Substitutions in a minibinder against Rothia pyrophosphorylase

Target, pyrophosphorylase from Rothia: MSSTIKVTQEAKDANTQIGSITDGGLTDQINSLNQQAQILADPNVWDGPHAEQFRNEIWPSVHKRLTDATAAINEVKAHSQTIHSDISQAGGGAA

Starting binder: MSERNKKILALEKRISGETMKDLNEVESELEEFIEEIGGEMDGEMQAFLSTFRTFKSIPNTALTLIIALAAS

Predicted structure:
Amino acid sequence: MSSTIKVTQEAKDANTQIGSITDGGLTDQINSLNQQAQILADPNVWDGPHAEQFRNEIWPSVHKRLTDATAAINEVKAHSQTIHSDISQAGGGAA
Amino acid sequence: MSERNKKILALEKRISGETMKDLNEVESELEEFIEEIGGEMDGEMQAFLSTFRTFKSIPNTALTLIIALAAS
């Protein structure tokens, strides 16, 4: 348990940091972008051909790619959490 | 466990190749759009680009951590 825990501390720290940036950082940035996009897409705020291009083309494309990127990183986070749990269990739990 | 590390590394390759390529293309599209609109909503569009760049930096940071995690 104790000696194995020290060997895996760097992995535990990396896993914790991955969880923090995926749970908070990615979601917060997508939410912020969505809020900013809703302002830019409001024709009372900005209208005309460029505004139409933003709300009908640019933002939907950006949003899809942000969502895809978040999903990919969340898959990594989920697998890293299983690896971290297995390492901790192997060191102490053995069940 | 080795199979899980292989999956993590495969996902890392997808992120460093496919995901980051897509995000870099989005950044270029936004930069080009901002130039094309010639200062329309400049403050708001610059803030949008800045927030997107902040988002884009997260997968880059995560790649380093993912590699460290898979290597341990």

All structures and binding outcomes here were predicted from models of the interface, and none was measured.

1. The first design carried V26->D + F48->N. Binder V26, in helix 1, had touched target V62 and R65, while F48, in helix 2, had lain among target L33, A37, L40, F54 and W59. Predicted affinity fell sharply, and the starting binder remained the parent. The complex could not be modelled reliably. Polar groups probably suited these largely hydrophobic sites poorly, although the two effects were not separated.

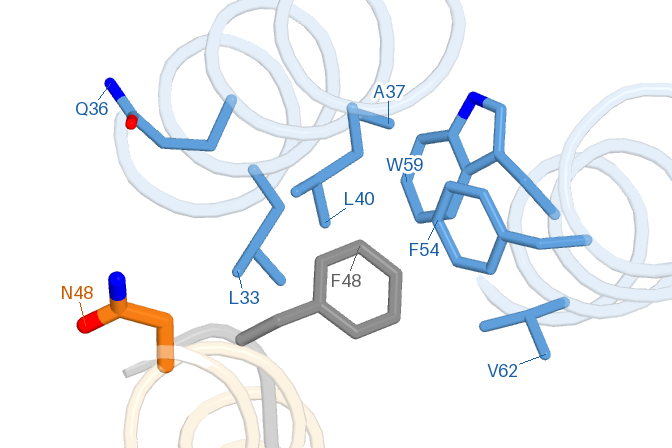
F48->N beside target L33, L40, F54 and W59, with the old side chain gray, the new one orange and target residues blue. Throughout, dashed lines are the polar contacts of just the one model drawn; the text goes by what most predictions agree on, which may be fewer bonds.

2. I58->L changed a helix 2 residue that rested against target I21, G25 and L26. The modelled interface improved, and this design became the parent. Leucine kept the same partners, while binder T51 and T61 gained contacts with target Q29 and I21, respectively. Moving the branch point away from the backbone may have let the helix settle better.

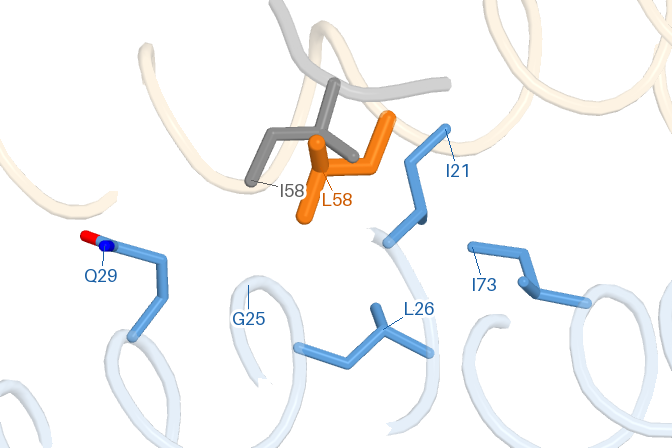
I58->L beside target I21, G25 and L26.

3. E44->L replaced a helix 2 glutamate that only grazed target Q36 and L40. Predicted affinity was essentially unchanged, and the parent was kept. Leucine lay against target L40, but this position was perhaps too peripheral for added hydrophobic contact to matter.

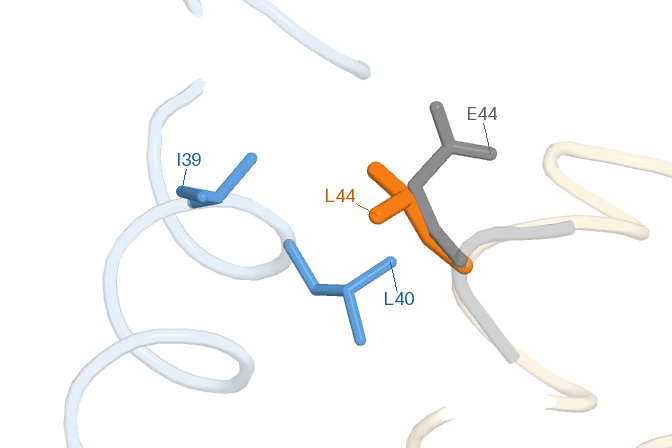
E44->L near target I39 and L40.

4. L30->V + E40->N shortened two binder side chains. L30, in helix 1, had touched target V62, and E40, in the connecting loop, had hydrogen-bonded to target W46 and H50. The calculation disfavored the pair, which was dropped. V30 and N40 scarcely reached target V62 and W46, respectively, and the hydrogen bonds were gone. Lost reach at either site could have been responsible.

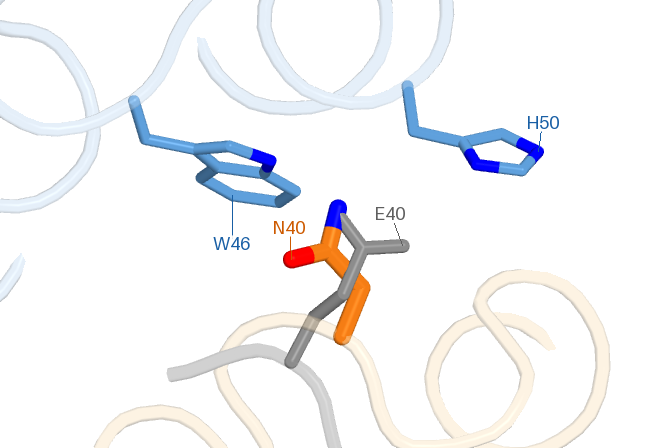
E40->N with target W46 and H50.

5. I66->V trimmed a helix 2 residue in contact with target V76, H79, S80 and I83. The predicted effect was neutral, so the parent stood. Valine retained target V76 and S80 and exchanged the others for I18, which may have compensated.

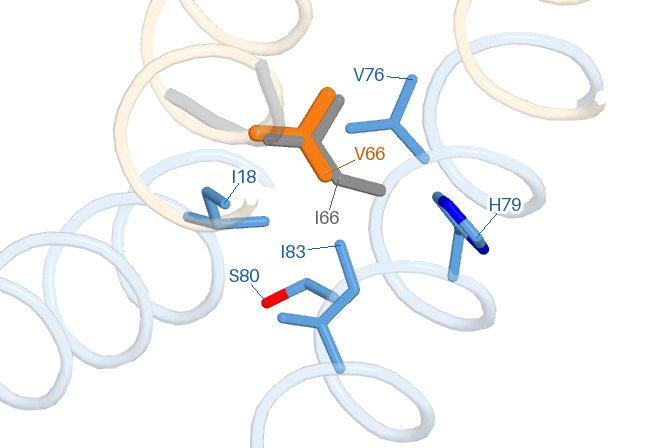
I66->V among target I18, V76, H79, S80 and I83.

6. K7->Y + L65->V altered both binder helices. K7 had leaned on target H79, and L65 on target A14, Q17 and I18. The modelled interface deteriorated, and neither substitution was kept. Both new residues held the same partners, so their own contacts did not explain the result. Losses elsewhere, including binder F48 against target L40, may have contributed.

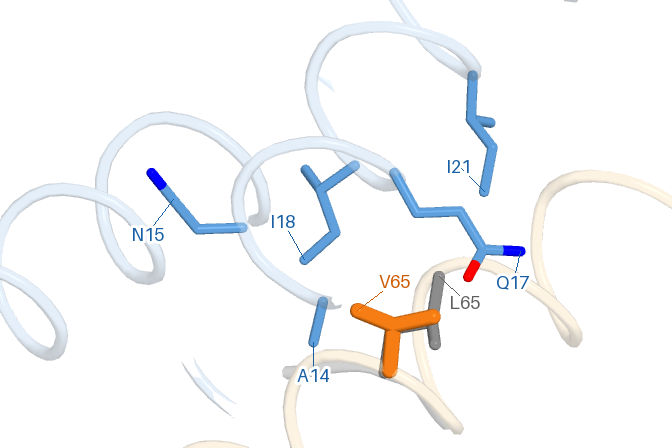
L65->V beside target A14, Q17 and I18.

7. A62->V enlarged a helix 2 alanine that sat just within reach of target I18, I21, I73 and V76. Predicted affinity held level, and alanine was retained. Valine made fuller contact with target I21 and I73, suggesting room for a somewhat larger nonpolar group but little need for one.

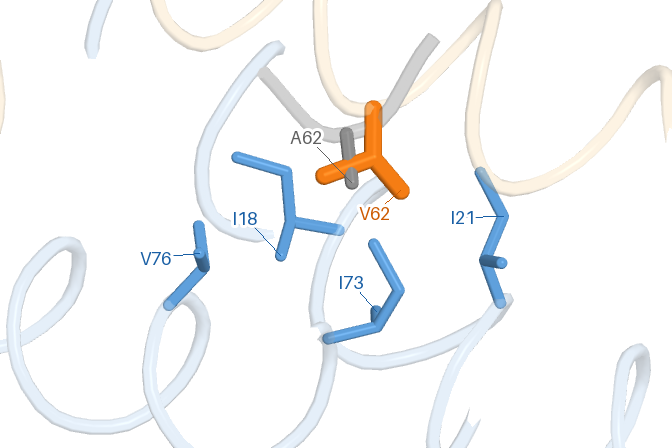
A62->V facing target I18, I21, I73 and V76.

8. V26->A + A62->E changed the same lightly engaged alanine, along with the helix 1 valine that touched target V62 and R65. The predicted effect was negative, and the parent stayed. Binder A26 lost target V62, while binder E62 met target I21 and T22. Reduced packing, a charge near hydrophobic residues, or both could have been the cause.

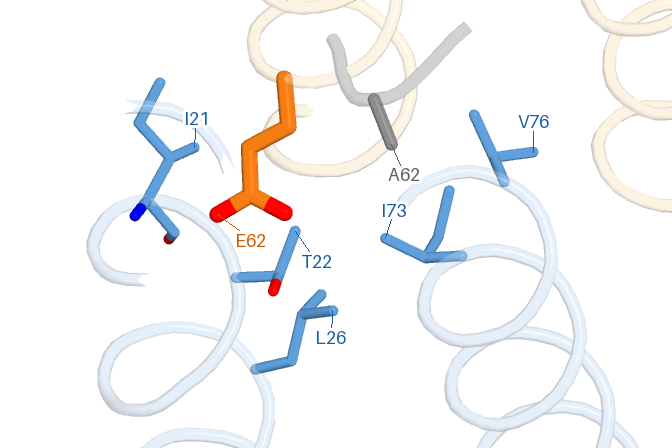
A62->E near target I21, T22, I73 and V76.

9. R14->K + M45->L came next. Binder R14, in helix 1, had touched target A72 and formed a salt bridge with E75, and binder M45, in helix 2, had contacted target L40 and F54. Predicted affinity rose, and both substitutions entered the parent. K14 made no lasting target contact, whereas L45 reached target W46 as well as L40 and F54. Leucine plausibly fitted this aromatic patch better, though neither substitution was tested alone.

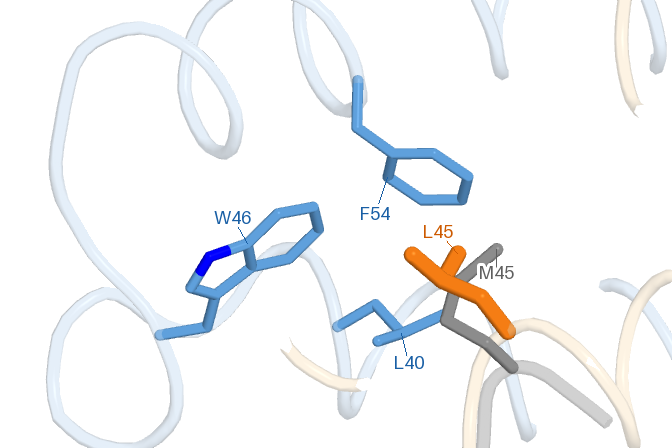
M45->L against target L40, W46 and F54.

10. L23->F put an aromatic ring in helix 1, where leucine had touched target A69. The design was strongly disfavored by the calculation and was set aside. Phenylalanine contacted target L66 and A69, but binder F55 lost its own contact with A69. The ring may have crowded an already filled part of the interface.

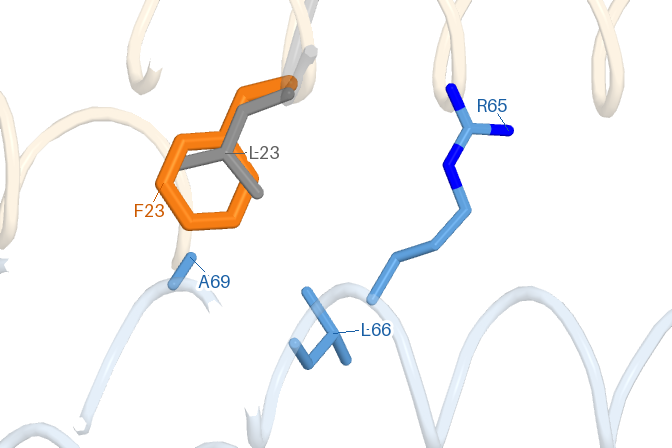
L23->F beside target R65, L66 and A69.

11. E12->I + M41->G affected helix 1 and the loop. Binder E12 had lain against target V76, H79 and S80, hydrogen-bonding to S80, and binder M41 had covered target L40 and W46. The calculation showed no real preference, so the parent was kept. I12 held the same neighbors without the hydrogen bonds, and G41 kept only marginal contact. The substitutions were either both mild or offset each other.

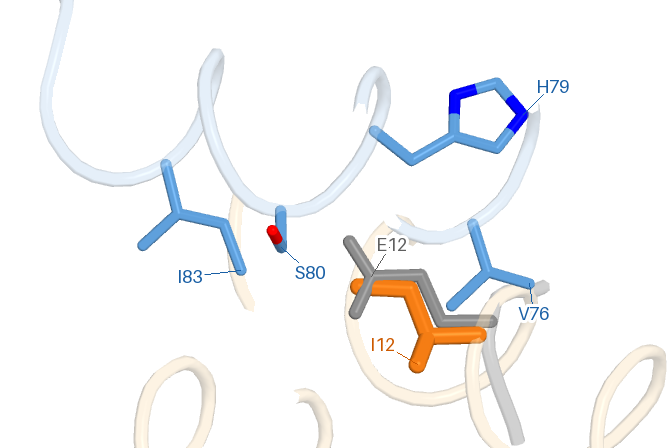
E12->I facing target V76, H79 and S80.

12. F55->T + L69->I changed two helix 2 residues. F55 had spanned target L26, Q29, I30, L66 and A69, and binder L69 had touched target A11 and A14. Predicted affinity fell, and the pair was discarded. Threonine kept only target Q29 and L66, while isoleucine met target A14 and N15. Losing the ring's broad coverage seemed the likelier cause, but it was not isolated.

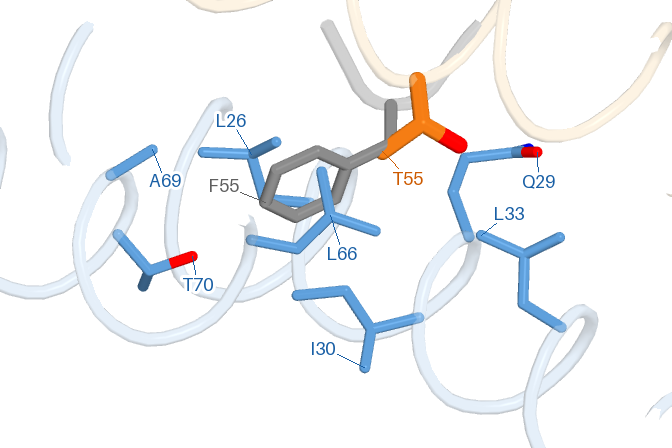
F55->T among target L26, Q29, I30, L66 and A69.

13. I8->M replaced a helix 1 residue resting on target H79 and I83. The predicted effect was negative, and isoleucine stayed. Methionine touched target H79 and S80 but left I83, and binder L58 and I66 lost target I21 and I18, respectively. The flexible chain may have seated this end of the binder less well.

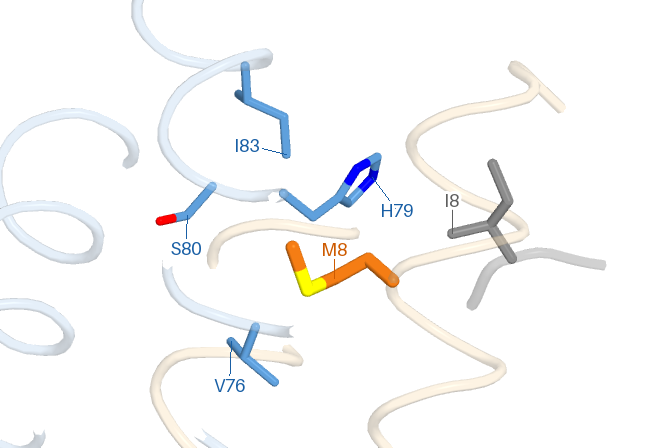
I8->M near target H79, S80 and I83, with the old binder laid onto the new pose.

14. F52->I removed a helix 2 ring that contacted target L66. The modelled interface deteriorated markedly, and the parent was retained. Isoleucine touched target L33 and V62 instead, while binder L30 and F48 lost target V62 and L40, respectively. The ring probably supported the surrounding packing more than its limited direct contact suggested.

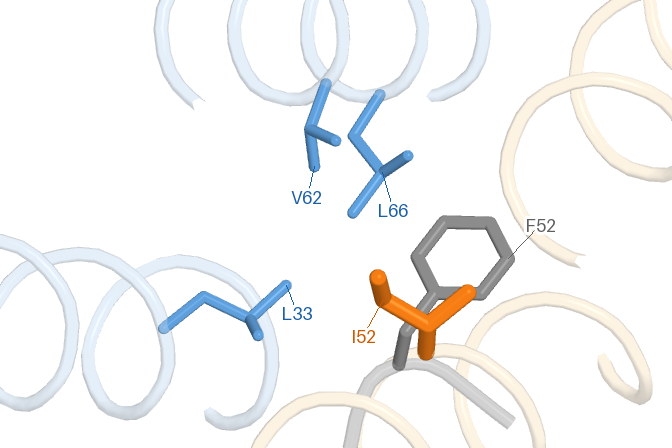
F52->I with target L33, V62 and L66.

15. E12->I + P59->A again replaced the glutamate beside target V76, H79 and S80, now together with a helix 2 proline that touched target L26 and I73. The calculation favored this design, which became the parent. I12 kept the glutamate's neighbors without bonding to S80, and A59 only brushed target L26 and I73. Contacts did not explain the gain. Removing proline may have relaxed the helix, although P59->A was never tested alone.

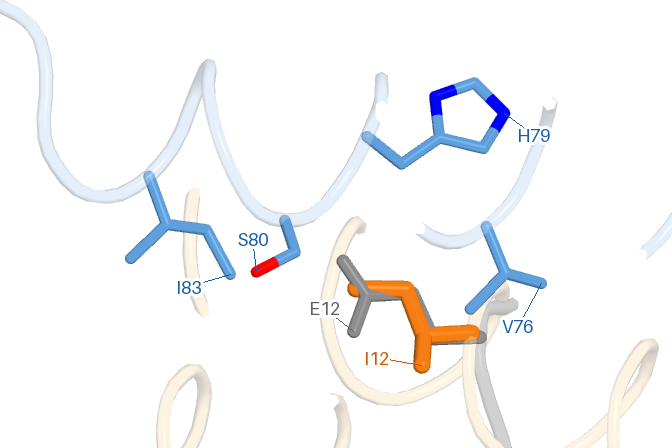
E12->I beside target V76, H79, S80 and I83.

16. V26->I + S72->N changed the helix 1 valine on target V62 and R65 and the binder's last residue, which skimmed target H84. Predicted affinity hardly moved, and neither was adopted. I26 kept both partners, and N72 had no stable contact. The larger branched residue appeared tolerable, even though binder E25 lost its salt bridge to target R65.

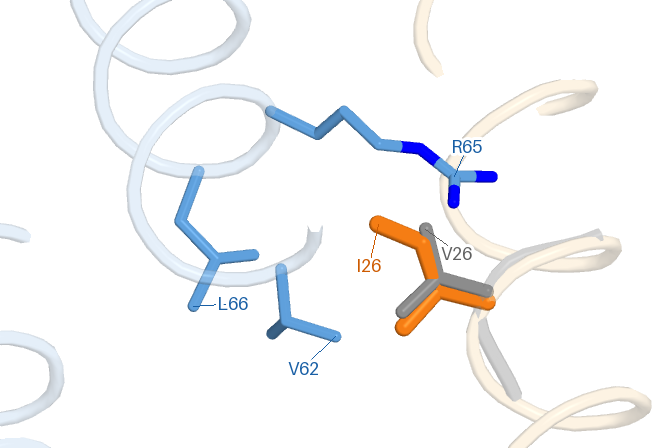
V26->I against target V62, R65 and L66.

17. F55->M exchanged the helix 2 ring lying across target L26, Q29, I30, L66 and A69. The modelled interface was about as good as before, and phenylalanine remained. Methionine held target L26, Q29 and L66. Unlike threonine, it still reached L26, suggesting that hydrophobic length mattered more here than aromaticity.

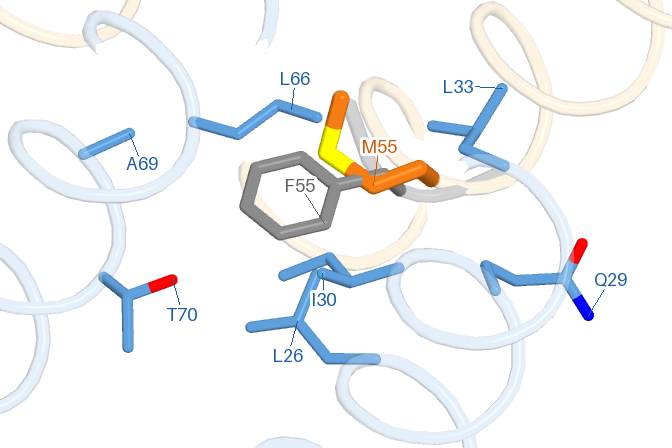
F55->M among target L26, Q29, I30, L66 and A69.

18. I12->Q placed an amide in helix 1, where isoleucine had touched target V76, H79 and S80. The predicted effect was negligible, leaving the parent in place. Glutamine lay against target V76 and H79 and hydrogen-bonded to S80 and the V76 backbone. This site apparently accepted either nonpolar packing or neutral hydrogen bonding.

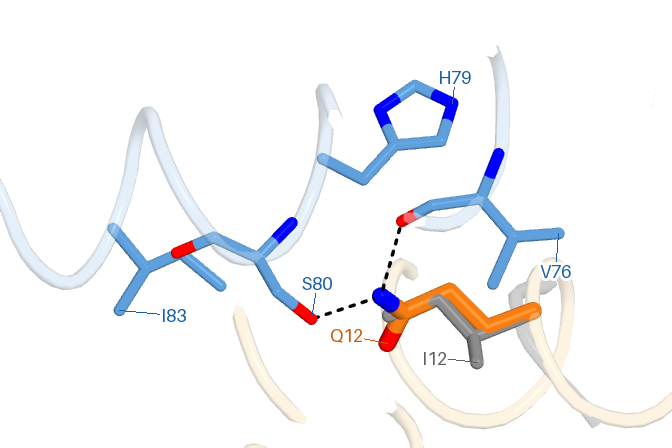
I12->Q facing target V76, H79 and S80.

Design 15 was the best overall, with predicted affinity far above that of the starting binder. It carried E12->I + R14->K + M45->L + I58->L + P59->A.

Final binder: MSERNKKILALIKKISGETMKDLNEVESELEEFIEEIGGEMDGELQAFLSTFRTFKSLANTALTLIIALAAS

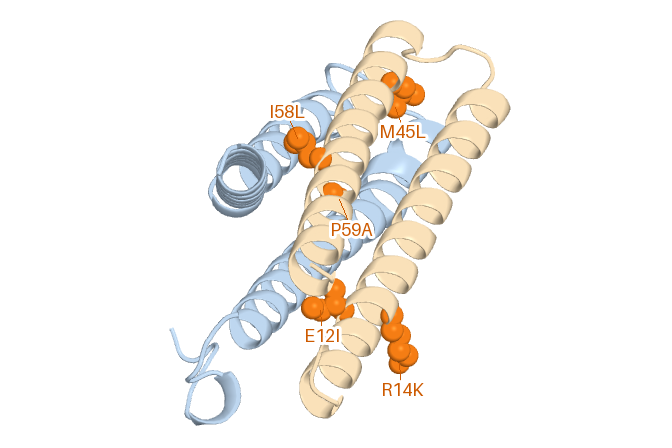
The final complex, with the target pale blue, the binder pale orange and side chains that differ from the start as orange spheres.

Against this target, the predictions favored a closely fitted hydrophobic face. Its center was binder F48 on target L33, F54 and W59, binder F52 on target L66, and phenylalanine or methionine at binder position 55, reaching target L26. Leucine was preferred to isoleucine at binder position 58, and isoleucine to methionine at position 8. Binder L45 and A59 each belonged to a favored pair, and position 12 accepted isoleucine or glutamine. The best model also kept hydrogen bonds from binder E40 to target W46 and H50, and salt bridges from binder D22, E25 and E29 to target R65, whereas the bridge to target E75 appeared dispensable.

The predictions argued most clearly against enlarging binder L23 to phenylalanine or reducing F52 to isoleucine. On the evidence of paired substitutions only, they also disfavored small polar residues at binder positions 48 and 55, acids at 26 and 62, and shorter side chains at 26, 30, 40 and 65.